The target is a cytoplasmic protein from Bacillota, possibly a single domain of it.

Target sequence: MAEYQNRQELILEISKRAKLFIEEFNDINEKDKDRLIDGVDRTPTQMIAYQLGWMNLILDWENQEQQGDIVITPTPDYKWNNLGGLYDSFYKQYEEYTLKELCTMFIKAEEQIIQLINKYTDIELFQQGGRKWSSSTPSNWPIWKWIHINTVAPFKSFRTKIRKWKKLQQVECNY

Starting minibinder: MEELIVKFLREFYRDYNEMSAEEAIRRLREFYERVRDAMSDEELEREVRRLGKEKVGMNPLVLEELIDLLELVMEAFNQ

All structures and binding outcomes here are computational predictions, and none has been measured.

## Mutant 1

Tyr13→Phe + Arg14→His + Tyr16→Leu + Glu64→Pro was expected to be a much weaker binder than its parent, the starting design. The mutant could not be placed reliably on the target. In the parent, binder residues 13 and 14 made backbone hydrogen bonds to target Asn81, while Tyr16, also in helix 1, lay against target Trp80 and Pro138. Glu64 in helix 4 touched target Trp141 and Ile149. Losing the ring at 16 or putting a helix-disrupting proline at 64 could each have hurt, but the effects could not be separated.

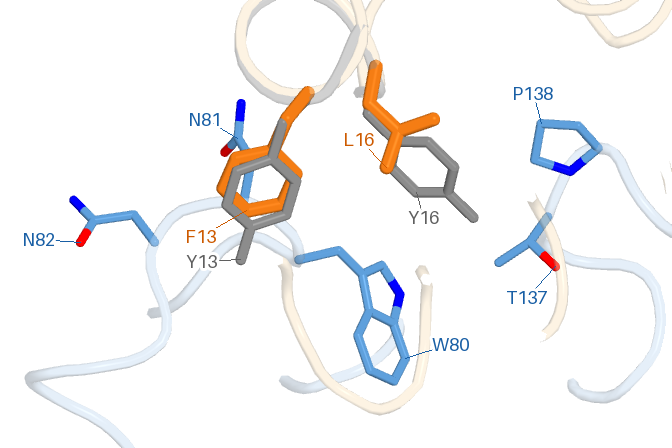
Tyr16→Leu and Tyr13→Phe overlaid on the parent's pose near target Trp80, Asn81 and Pro138, with old side chains gray, new ones orange and target residues blue. Throughout, dashed lines are the polar contacts of just the one model drawn; the text goes by what most predictions agree on, which may be fewer bonds.

## Mutant 2

Tyr13→Thr + Asn17→Ser + Glu64→Val + Asp68→Val came out far behind in the prediction, with no dependable binding mode. The binder's Asn17 had hydrogen-bonded to target Asn81 and the backbone of Trp80, and serine may have been too short to do so. Its Asp68 had formed a hydrogen bond with target Trp141 and a salt bridge with Lys145, neither of which a valine side chain can make. The substitutions at 13 and 64 could also have contributed.

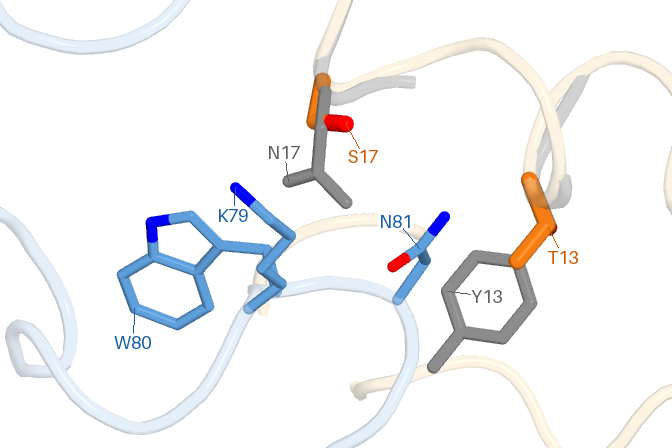
Asn17→Ser and Tyr13→Thr overlaid on the parent's pose beside target Lys79, Trp80 and Asn81.

## Mutant 3

With Tyr16→Ile + Val62→Leu, the expectation was a much weaker binder, and the modelled complex was uncertain. Both original binder residues had touched target Trp80, and Tyr16 also met Pro138. Isoleucine lacks the flat face that suits tryptophan and proline rings, while the larger leucine may have crowded Trp80. Either could explain the result.

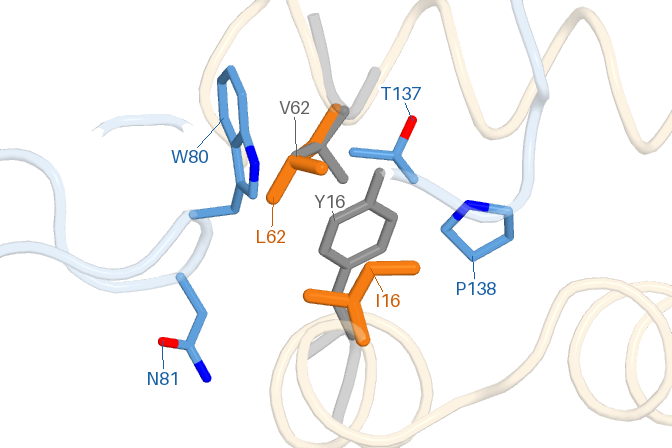
Tyr16→Ile and Val62→Leu with target Trp80, Asn81, Thr137 and Pro138.

## Mutant 4

Tyr13→Gln + Asn17→Tyr fell well behind the parent in the prediction and yielded no trustworthy pose. It removed the binder ring that had rested against target Asn81 and put a bulky one where Asn17 had bonded to the target loop. That spot plausibly needed a compact polar group, although neither substitution was tested alone.

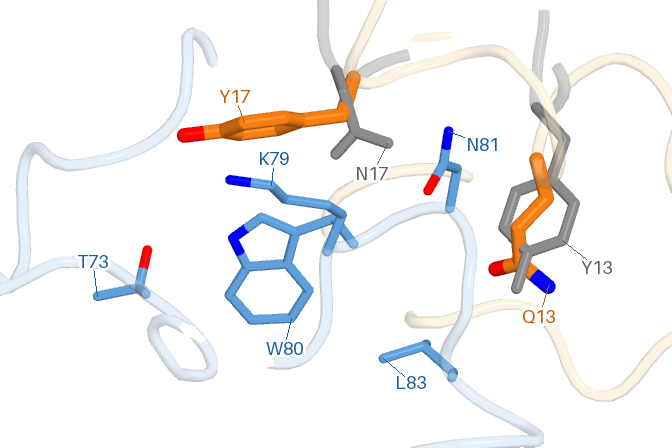
Asn17→Tyr and Tyr13→Gln near target Lys79, Trp80, Asn81 and Leu83.

## Mutant 5

Tyr13→Arg alone was expected to make a much weaker binder, again without a reliable pose. Arginine can offer the same backbone hydrogen bond to target Asn81, so the loss pointed to the side chain. A flexible, charged group probably could not replace the ring against Asn81 or in the binder's own fold. The starting design remained the parent.

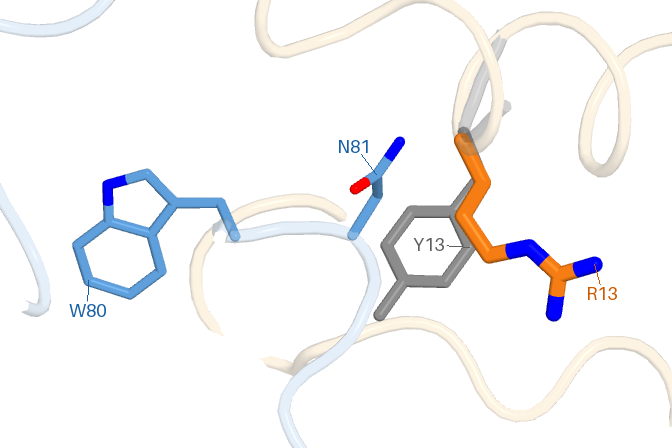
Tyr13→Arg overlaid on the parent's pose next to target Trp80 and Asn81.

## Mutant 6

Tyr16→Phe + Ala21→Gly came out ahead in the prediction and became the parent. The binder's Phe16 stayed against target Trp80 and Pro138 and added Thr137, while Gly21 in helix 2 only grazed the Pro138 that alanine had touched. Elsewhere, binder Asn17 settled against target Trp80, and Glu65 gained a hydrogen bond to the backbone of target Ser139. Trimming a hydroxyl and a methyl may have let the binder sit closer to the target loops, but the credit could not be divided.

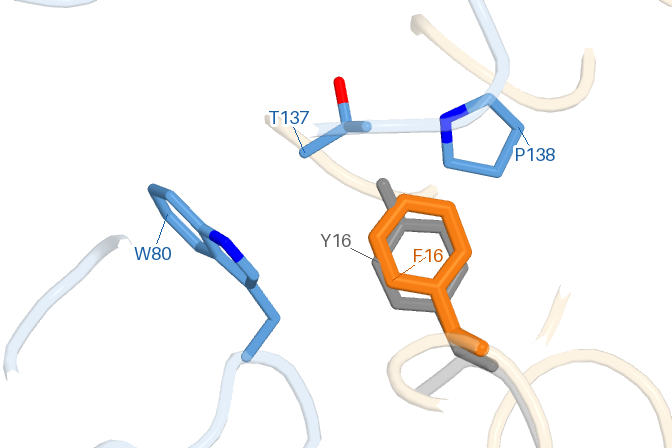
Tyr16→Phe among target Trp80, Thr137 and Pro138.

## Mutant 7

Glu65→Asp + Asp68→Ser finished about level in the prediction, so the parent was retained. The binder's Asp65 kept the hydrogen bonds to target Thr137 and Ser139 but lost glutamate's packing against Thr137 and Trp141. Ser68 still bonded to target Trp141 and replaced the Lys145 salt bridge with a hydrogen bond. Shorter polar groups apparently served this side of helix 4 just as well.

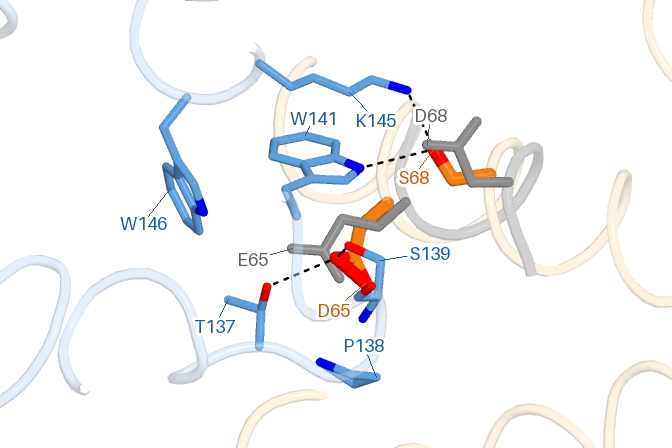
Glu65→Asp and Asp68→Ser facing target Thr137, Ser139, Trp141 and Lys145.

## Mutant 8

Arg14→Gln + Leu61→Phe was expected to be a stronger binder, and both substitutions were carried forward. The binder's Gln14 preserved the backbone hydrogen bond to target Asn81. In helix 4, Leu61 had touched target Trp80, Trp141, Trp146 and Ile149; Phe61 kept Trp80 and Ile149 and traded the others for Asn150. Binder Asn17 also picked up a hydrogen bond to target Asn81 while easing off Trp80. A ring may have suited the tryptophan-lined site at 61, though Gln14 could have helped too.

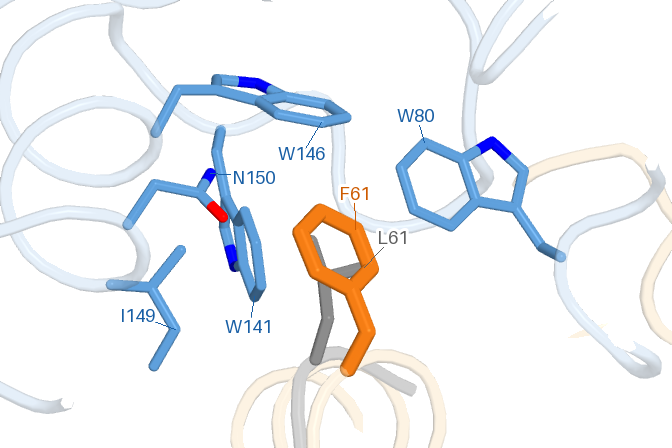
Leu61→Phe with target Trp80, Trp141, Trp146, Ile149 and Asn150.

## Mutant 9

The prediction put Phe61→Leu + Glu65→Ile far behind, with no convincing placement on the target. Leucine at binder position 61 had been compatible with a defined complex before, so suspicion fell mainly on Ile65. Its hydrocarbon side chain could not reproduce glutamate's hydrogen bonds to target Thr137 and Ser139.

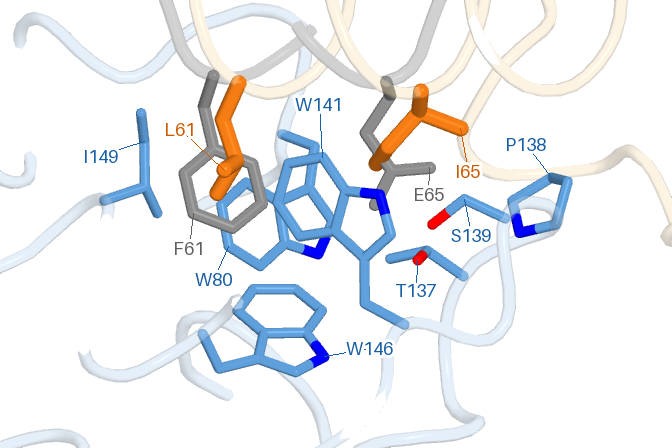
Phe61→Leu and Glu65→Ile near target Trp80, Thr137, Ser139 and Trp141.

## Mutant 10

Leu69→Ala was expected to be a much weaker binder. Leucine had reached from the binder's helix 4 to target Pro138 and Ser139, whereas alanine made no lasting contact with the target. A methyl group was probably too small to cover this part of the loop.

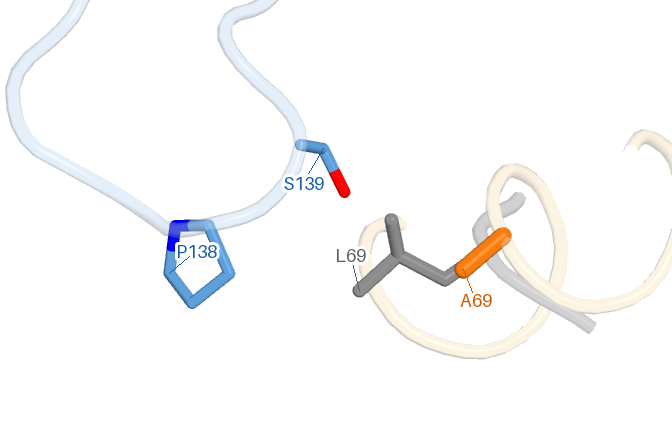
Leu69→Ala opposite target Pro138 and Ser139.

## Mutant 11

Phe16→Asn came out far behind in the prediction and left the pose unresolved. The binder's phenylalanine had spanned target Trp80 on one loop and Thr137 and Pro138 on another, which a small polar amide was unlikely to manage. Together with the earlier leucine and isoleucine mutants, this suggested that position 16 needed an aromatic ring.

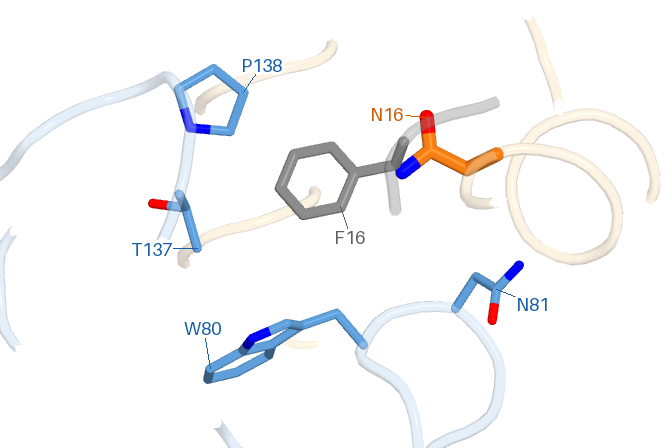
Phe16→Asn with target Trp80, Asn81, Thr137 and Pro138.

## Mutant 12

Phe61→His was expected to be a much stronger binder and took over as the parent. The binder's His61 lay against target Trp80, Trp141 and Trp146, giving up Ile149 and Asn150, and Glu65 gained packing against target Thr137. A smaller, more polar ring may have fitted among the tryptophans better than phenylalanine. Leucine had touched those same tryptophans, however, so the contacts alone did not explain the size of the gain.

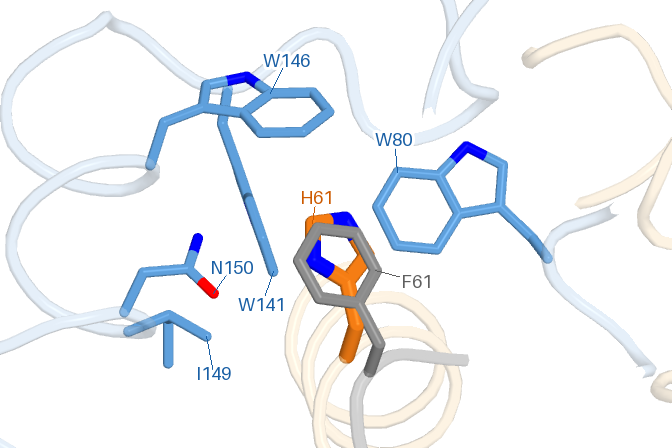
Phe61→His among target Trp80, Trp141, Trp146, Ile149 and Asn150.

## Mutant 13

Gln14→Asn + Glu65→Tyr dropped far behind in the prediction, and no credible complex emerged. Binder position 14 had bonded to target Asn81 through its backbone, which asparagine could in principle still do. Tyr65 was the likelier cause, since it put a bulky ring where a carboxylate had bonded to target Thr137 and Ser139.

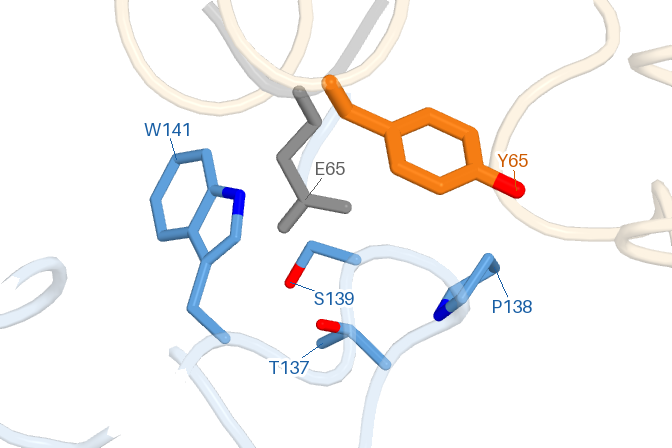
Glu65→Tyr beside target Thr137, Pro138, Ser139 and Trp141.

## Mutant 14

Tyr13→Phe + Asn17→Asp + Glu65→Asp + Asp68→Ser was expected to be a stronger binder and became the parent. The binder's Phe13 still rested against target Asn81, though without the backbone hydrogen bond. Asp17 touched target Lys79 and Trp80 and bonded to the backbone of both Trp80 and Asn81, a natural role for a carboxylate facing backbone NH groups. Asp65 and Ser68 made the same contacts as in mutant 7.

Binder Ala24 also reached target Pro138, and His61 moved from target Trp141 and Trp146 toward Trp54 and Ile149. Because the 65/68 pair had been neutral earlier, the helix 1 substitutions were the likelier source of the gain, but the parent had changed since then.

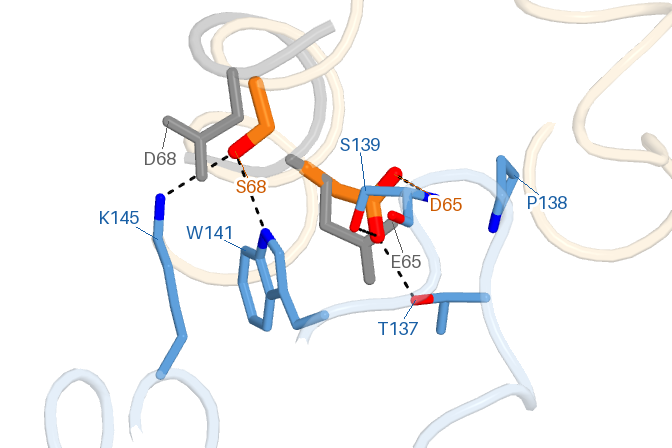
Glu65→Asp and Asp68→Ser alongside target Thr137, Ser139, Trp141 and Lys145.

## Mutant 15

Leu69→Val was expected to bind about as well as the parent and was not carried forward. Valine kept target Ser139 but lost Pro138, which the binder's Met19 now touched. That compensation, along with valine's greater bulk, may explain why it was tolerated when alanine had not been.

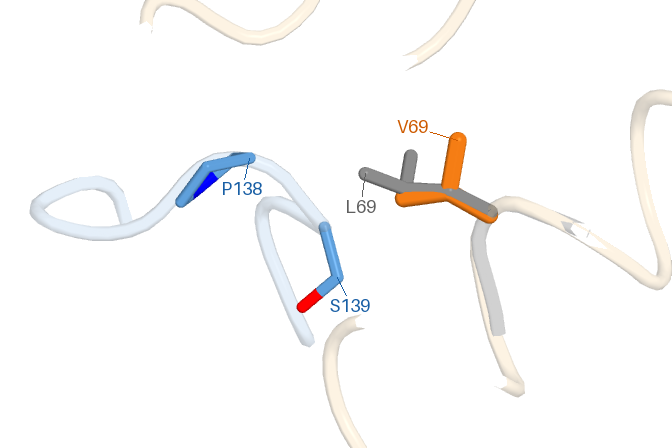
Leu69→Val next to target Pro138 and Ser139.

## The resulting design

Mutant 14 was the best overall, far ahead of the starting design in the prediction and with a confidently modelled interface. It carried Tyr13→Phe + Arg14→Gln + Tyr16→Phe + Asn17→Asp + Ala21→Gly + Leu61→His + Glu65→Asp + Asp68→Ser.

Final sequence: MEELIVKFLREFFQDFDEMSGEEAIRRLREFYERVRDAMSDEELEREVRRLGKEKVGMNPHVLEDLISLLELVMEAFNQ

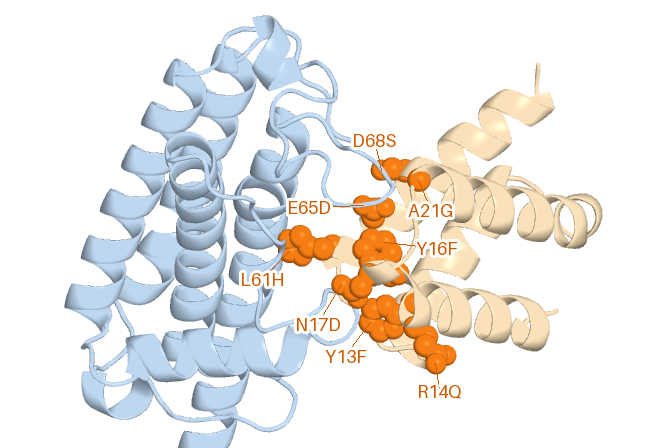
The final complex, with the target pale blue, the binder pale orange and side chains that differ from the start as orange spheres.

The predictions favored a binder that gripped two target loops, around Trp80 and Pro138. In helix 1, that meant aromatic rings at 13, against target Asn81, and at 16, bridging the loops, plus a compact hydrogen-bond acceptor such as aspartate at 17. Binder Asn59, never varied, bonded to the target's Trp80 backbone throughout the starting and final models.

In helix 4, histidine was preferred at 61, where it ended up against target Trp54, Trp80 and Ile149 and hydrogen-bonded to Asn150. The predictions also favored a carboxylate at 65 for target Thr137 and Ser139, aspartate or serine at 68 for target Trp141 and Lys145, and leucine or valine at 69.

The clearest things to avoid were arginine at 13, asparagine at 16 and alanine at 69. Other nonaromatic residues at 13 or 16, serine or tyrosine at 17, leucine at 62, proline or valine at 64, isoleucine or tyrosine at 65 and valine at 68 also accompanied large predicted losses, but only in combination with other substitutions.